The target was a heavy metal-associated domain-containing protein from Actinomycetes: MGGSTMCGCHSDAGPVERSVTGLDFVVTGMSCGSCATKVTEAVRGVPGVTDVEVDVATGRLTVAGDVRDADVTAAVSGAGYATTRS

The starting nanobody, numbered sequentially along its chain, was: QVKLEESGGGLVQAGGSLRLSCAASERSDSIYAMAWFRQAPGAEREFVAVIKWRDGSTYYADSVKGRFTISRDNAKVTVYLQMNNLKREDTAVYFCAVILFRRSGTRYRMRDYWGQGTQVTVSS

Predicted complex (target, then binder):
Amino acid sequence: MGGSTMCGCHSDAGPVERSVTGLDFVVTGMSCGSCATKVTEAVRGVPGVTDVEVDVATGRLTVAGDVRDADVTAAVSGAGYATTRS
Amino acid sequence: QVKLEESGGGLVQAGGSLRLSCAASERSDSIYAMAWFRQAPGAEREFVAVIKWRDGSTYYADSVKGRFTISRDNAKVTVYLQMNNLKREDTAVYFCAVILFRRSGTRYRMRDYWGQGTQVTVSS
Repeated sequence: MGGSTMCGCHSDAGPVERSVTGLDFVVTGMSCGSCATKVTEAVRGVPGVTDVEVDVATGRLTVAGDVRDADVTAAVSGAGYATTRS
Repeated sequence: QVKLEESGGGLVQAGGSLRLSCAASERSDSIYAMAWFRQAPGAEREFVAVIKWRDGSTYYADSVKGRFTISRDNAKVTVYLQMNNLKREDTAVYFCAVILFRRSGTRYRMRDYWGQGTQVTVSS
């Protein structure tokens, strides 16, 4: 009961995520390391990007920086892949 | 923690030369590229030169082509910038940057890291 401002009665109050400035996307058709490299390089080329992470197991793309969804989507499309905002 | 150690800045007369160095605390196989940028007083930071780590290919800003040479020492994980025929317009704080590309399982990450900068002053 007591002092639970940081931790509630539920143990999943989770730590603060560092990716609050990141944009999350799902990239379709990305199933291998060479696909991940292509997407990562394409997105890295967008002005304002500071950090790019891709997970080929889930198709997740996370982009940090002063960037717009449209710029990221265009870069991924230029690399030959489709995205949706997650 | 990525650390970049820049050195070689200083005061030099126009027409002179300086050599900048930047050592990274990372494994060589994590480095995608290393680069130099500069920022003059009252100006935006501008690209100077980049070297891709795997194949050693280089690219230069038009303003420094033929005068500056970027090179690397793979074993020391160090990038250099040889600056010849320096001009007053080259006066700036020079920043080293490293672009890391890492894999962890199915995750791939590319991220930039920046040094603190070293002052280059070209006097008349």

All structures and effects on binding described here were inferred by computation, and none was observed in an experiment.

The first mutant was Y108K+R109K, in the binder's CDR3 loop. Y108 had rested against target G33, A36 and V56 and made a backbone hydrogen bond with V54, while R109 had formed a salt bridge with target D51. The mutant was predicted to bind far more weakly, so the starting sequence remained the working design. No reliable binding pose emerged. Lysine may have replaced the aromatic ring poorly, although either substitution could have been responsible.

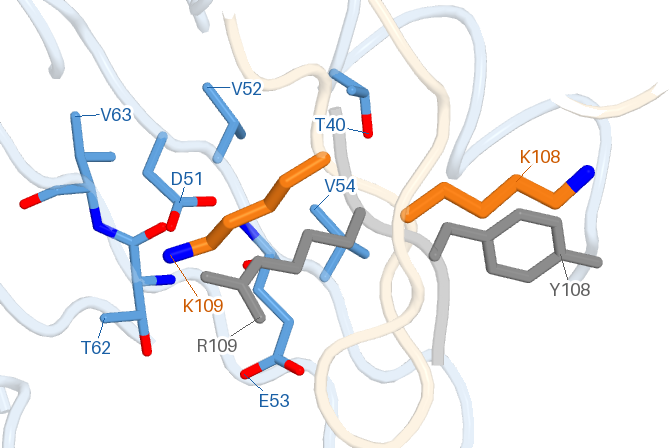
Y108K+R109K is overlaid on the earlier pose near target D51, E53 and V54, with old side chains gray, new ones orange and target residues blue. Each close-up shows one of several predicted models, with close polar atoms joined by dashes; some don't hold up in repeat predictions, and the text doesn't count them.

In T106S+R107K, the threonine had hydrogen-bonded to target D55 and touched V56 and A57, and the arginine had formed a salt bridge with target E53. Predicted binding was essentially unchanged, and the mutant was not adopted. In a shifted pose, binder S106 kept the hydrogen bonds but lost the packing against target V56, and binder K107 touched target D55 without bridging to E53. Neither lost contact seemed essential.

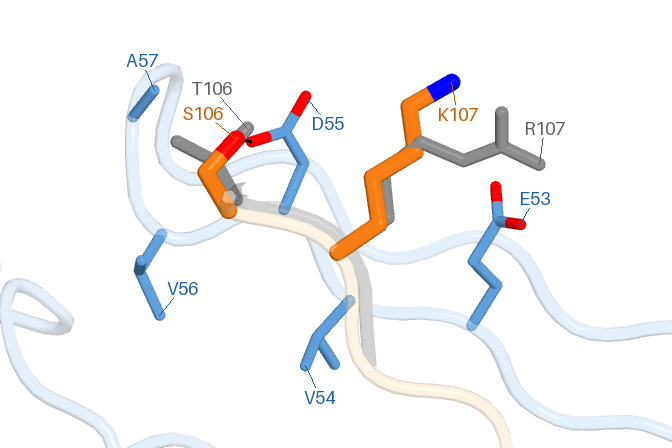
T106S+R107K is shown in the new pose beside target E53, D55 and A57.

T106W+R111H replaced the same threonine and an arginine that had paired with target D51. It was predicted to weaken binding greatly and was discarded. With no dependable pose, the cause was unclear, but tryptophan is bulky and lacks the hydroxyl shared by threonine and serine.

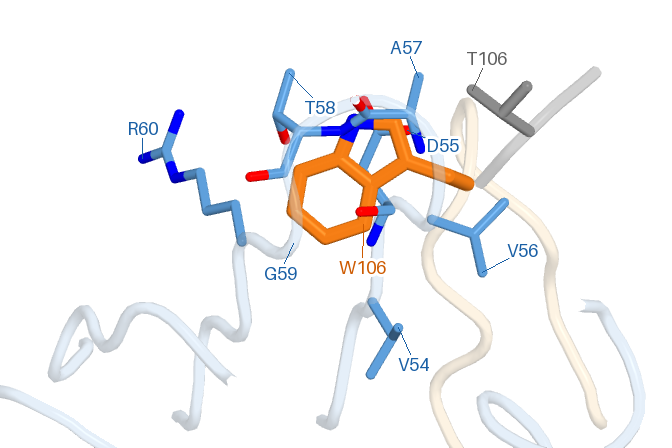
T106W is overlaid near target D55, V56 and A57.

Y108S+D112S removed the ring beside target G33 and A36, along with the binder's salt bridge to target R44. Binding was predicted to diminish sharply, and the working design stood. The mutant could not be placed with confidence, perhaps because serine supplied neither a broad packing surface nor a charge.

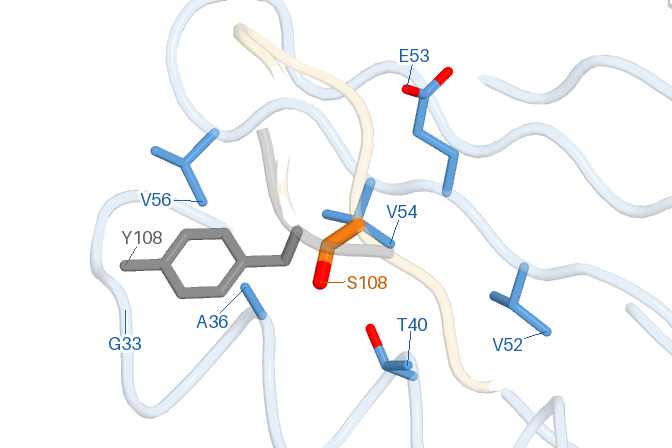
Y108S is overlaid near target G33, A36 and V56.

F101L+Y108N changed two aromatic residues facing a target helix, the first at T37 and T40, the second at G33 and A36. This mutant was predicted to bind much more weakly and was dropped. No credible pose remained, possibly because the smaller side chains covered too little of the helix.

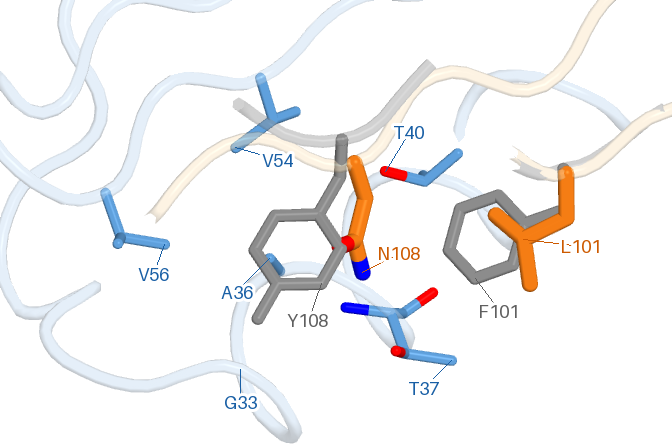
F101L+Y108N is overlaid near target G33, A36, T37 and T40.

T106S+M110Y altered the threonine beside target D55 and a methionine that had lain against target T40 and R44, its backbone bonded to V52. The pair was predicted to weaken binding severely and was not kept. There was no trustworthy pose, but because T106S had been tolerated earlier, suspicion fell on the larger, stiffer tyrosine.

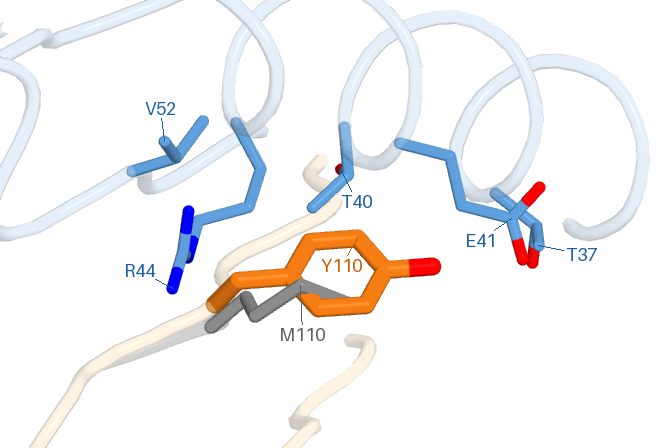
M110Y is overlaid near target T40, R44 and V52.

In R109L+R111W, both original arginines had formed salt bridges with target D51. Far weaker binding was predicted, leaving the working design in place. The mutant had no convincing pose. Removing both positive charges opposite an acidic strand was a plausible cause, as was the bulk of tryptophan.

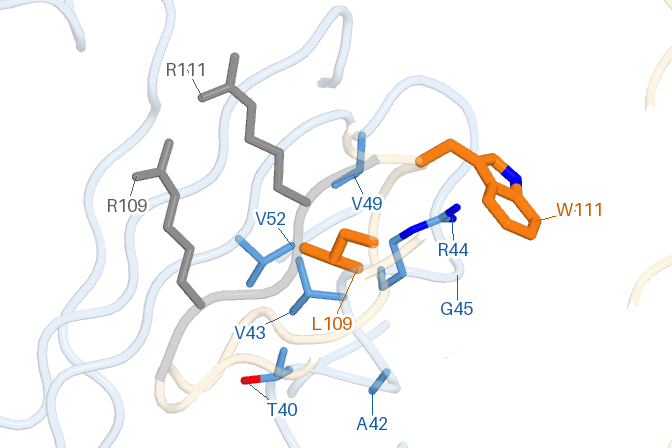
R109L+R111W is overlaid near target R44, V49 and V52.

Y108D+R111K exchanged the ring against target G33, A36 and V56 and one of the arginines at target D51. It was predicted to diminish binding greatly and was set aside. New contacts could not be assigned. Lysine preserved the charge, so an aspartate facing a nonpolar patch seemed the likelier problem.

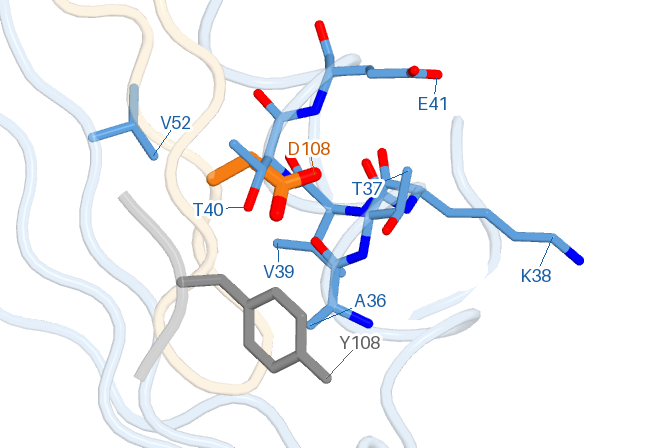
Y108D is overlaid near target A36, T37 and T40.

Next came R107K+M110Y, at residues that had contacted target E53 and D55, and target T40 and R44, respectively. The mutant was predicted to bind far more weakly and was rejected. It gave no reliable pose. M110Y had now fared badly with two different, previously tolerated partners, which suggested that this site suited flexible methionine better than a rigid ring.

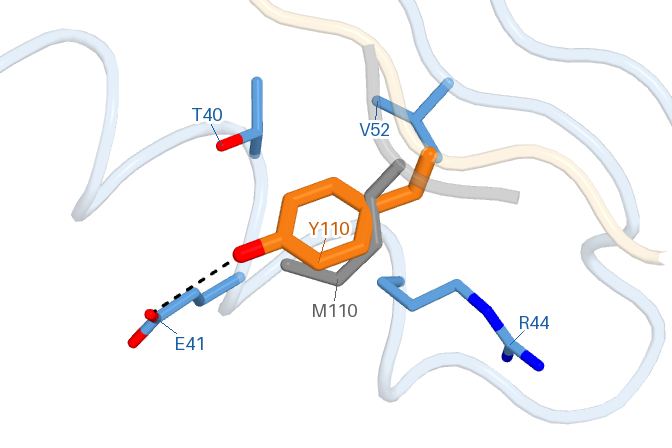
M110Y is shown with target T40, E41, R44 and V52.

F101T+R107N put small polar residues in place of the phenylalanine on target T37 and T40 and the arginine paired with target E53. Binding was predicted to weaken sharply, so neither was carried forward. Without a dependable pose, the effects of lost packing and lost charge could not be separated.

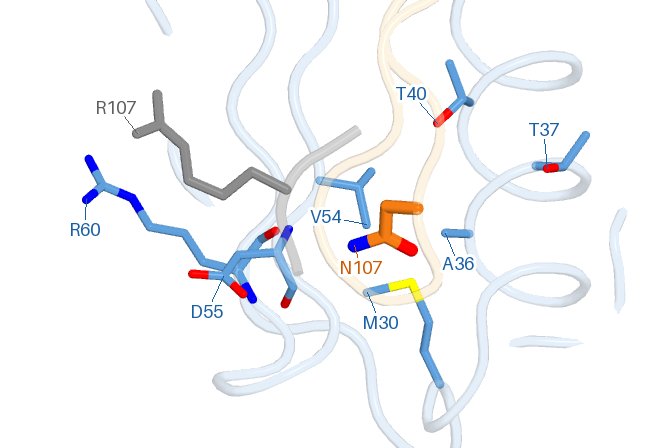
R107N is overlaid near target V54, D55 and R60.

In Y108P+R111W, the tyrosine had bonded through its backbone to target V54, and the arginine had paired with target D51. The substitutions were predicted to diminish binding severely and were abandoned. No pose could be trusted. Proline lacks both an aromatic ring and a backbone NH, so it may have disrupted packing and strand pairing alike, though the tryptophan could also have contributed.

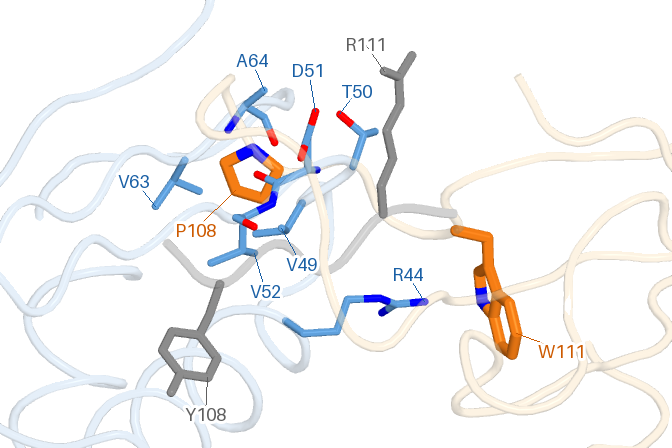
Y108P+R111W is overlaid near target T50, D51 and V52.

R107I+R109Y replaced the arginines bridging to target E53 and D51. This mutant was predicted to bind much more weakly, and the starting sequence still stood. It could not be positioned reliably, again consistent with a need for some positive charge along the target's acidic strand.

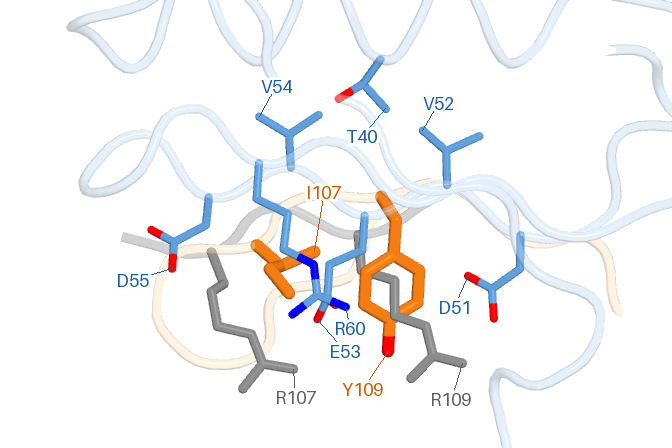
R107I+R109Y is overlaid near target D51, E53 and D55.

T106S+D112T changed the threonine bonded to target D55 and the aspartate paired with target R44. It was predicted to bind more tightly and became the working design. The pose shifted, and binder T112 hydrogen-bonded to target R44, to the backbone of T50 and, through its own backbone, to D51. Binder R109 switched its salt bridge from target D51 to E53, while binder R111 reached the backbone of target R18 and S19. Since S106 made the same contacts as in the earlier neutral mutant, the network around T112 was the likelier explanation, although D112T was never tested alone.

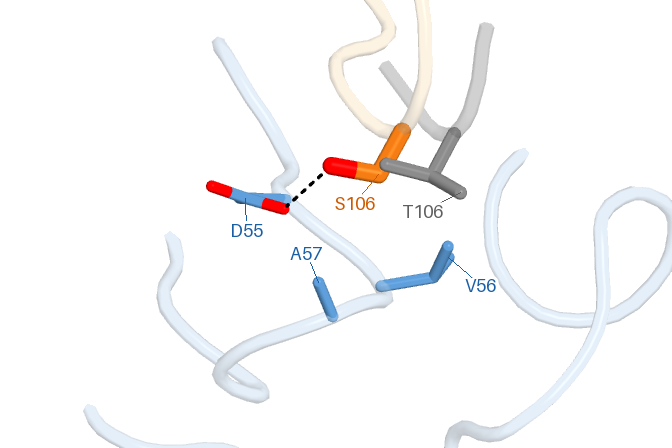
T106S is shown with target D55, V56 and A57.

In I99Y+R111L, the isoleucine had only grazed target R44, whereas the arginine had engaged target D51, R18 and S19. The pair was predicted to boost binding, and both joined the working design. Binder Y99 now lay against target R44, and binder L111 still touched target D51. Binder R109 and T112 gained hydrogen bonds to target R18, and R109 also reached target V20, although binder F101 left the helix. A ring against arginine's flat guanidinium group, together with these rearrangements, may have outweighed the lost salt bridge.

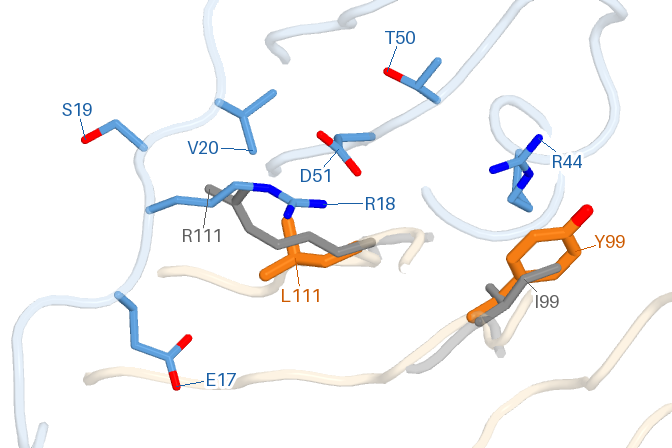
I99Y+R111L is shown with target R18, S19, R44 and D51.

Y32F+S106R altered a CDR1 tyrosine that had touched target E41 and R44, and the serine hydrogen-bonded to target D55. It was predicted to weaken binding and was not retained. Binder R106 gained a salt bridge with target D55, and binder Y99 a hydrogen bond to target R44. However, the binder's F32 lost target R44, its R107 no longer packed against target D55, and its R109 lost target R18 and V20. The new bonds apparently did not repay these scattered losses.

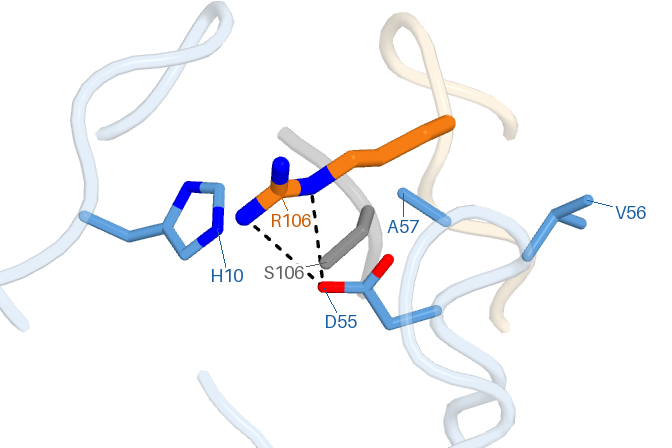
S106R is shown with target H10, D55, V56 and A57.

S106D+Y108M replaced that serine beside target D55 and the ring on target G33, A36 and V56. Binding was predicted to diminish greatly, and the working design was unchanged. No credible pose was found. The new aspartate may have repelled target D55, and methionine, though hydrophobic, may not have matched the ring's shape.

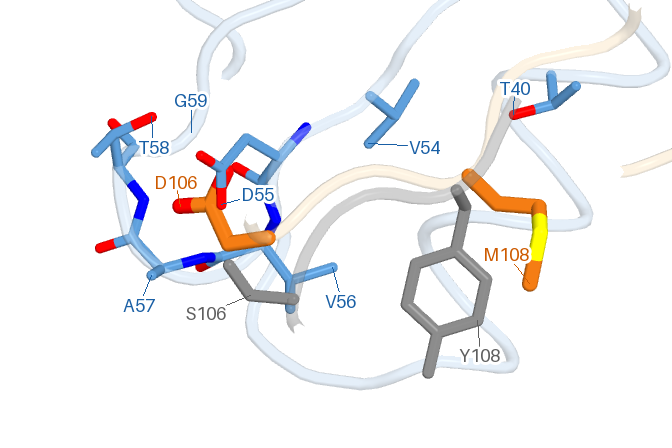
S106D+Y108M is overlaid near target V54, D55 and V56.

In R102N+R107K, the first arginine had formed a salt bridge with target E17, and the second by now bridged to both target E53 and D55. The mutant was predicted to strengthen binding and became the working design. Binder N102 only brushed target V16, and binder K107 simply rested against target D55. Elsewhere, binder F101 returned to target T37 and T40, and binder Y113 hydrogen-bonded to target R18, while binder R109 lost target V20. The local contacts did not explain the gain, which may have come from a better fit of the loop as a whole.

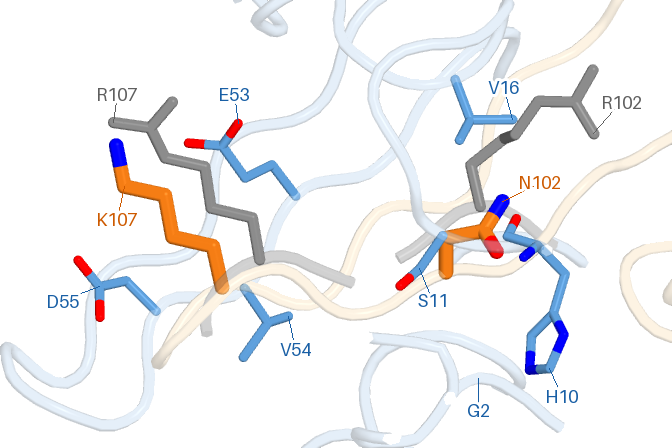
R102N+R107K is shown with target V16, E53 and D55.

The best design overall thus carried I99Y+R102N+T106S+R107K+R111L+D112T and was predicted to bind far more tightly than the start, with a confidently modelled interface. Its sequence was: QVKLEESGGGLVQAGGSLRLSCAASERSDSIYAMAWFRQAPGAEREFVAVIKWRDGSTYYADSVKGRFTISRDNAKVTVYLQMNNLKREDTAVYFCAVYLFNRSGSKYRMLTYWGQGTQVTVSS

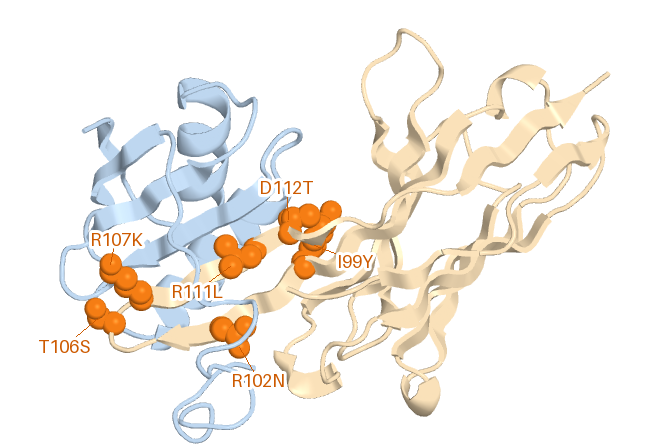
The whole final complex is shown with the target pale blue, the binder pale orange and the substituted side chains as orange spheres.

Taken together, the predictions favored a CDR3 running along the target's strand, with binder positions 106, 108 and 110 making backbone hydrogen bonds to target V56, V54 and V52. Position 106 suited a small hydroxyl side chain for target D55, position 108 a tyrosine over target G33, A36 and V56, and position 110 a flexible methionine against target T40 and R44. Binder aromatics at 32, 99 and 101 covered more of the target helix, at E41, R44, T37 and T40.

The favored designs also kept positive residues at binder 107 and 109, opposite target D55 and E53, and a hydrogen-bonding threonine at 112. In the best design, binder L111 and Y113 met target R18, and neither 102 nor 111 needed a charge, so more salt bridges did not reliably mean tighter predicted binding. Because substitutions came in pairs, individual preferences remained inferences, but the predictions argued against replacing Y108, putting tyrosine at 110, placing a bulky or charged residue at 106, or stripping the positive charge from 107 and 109.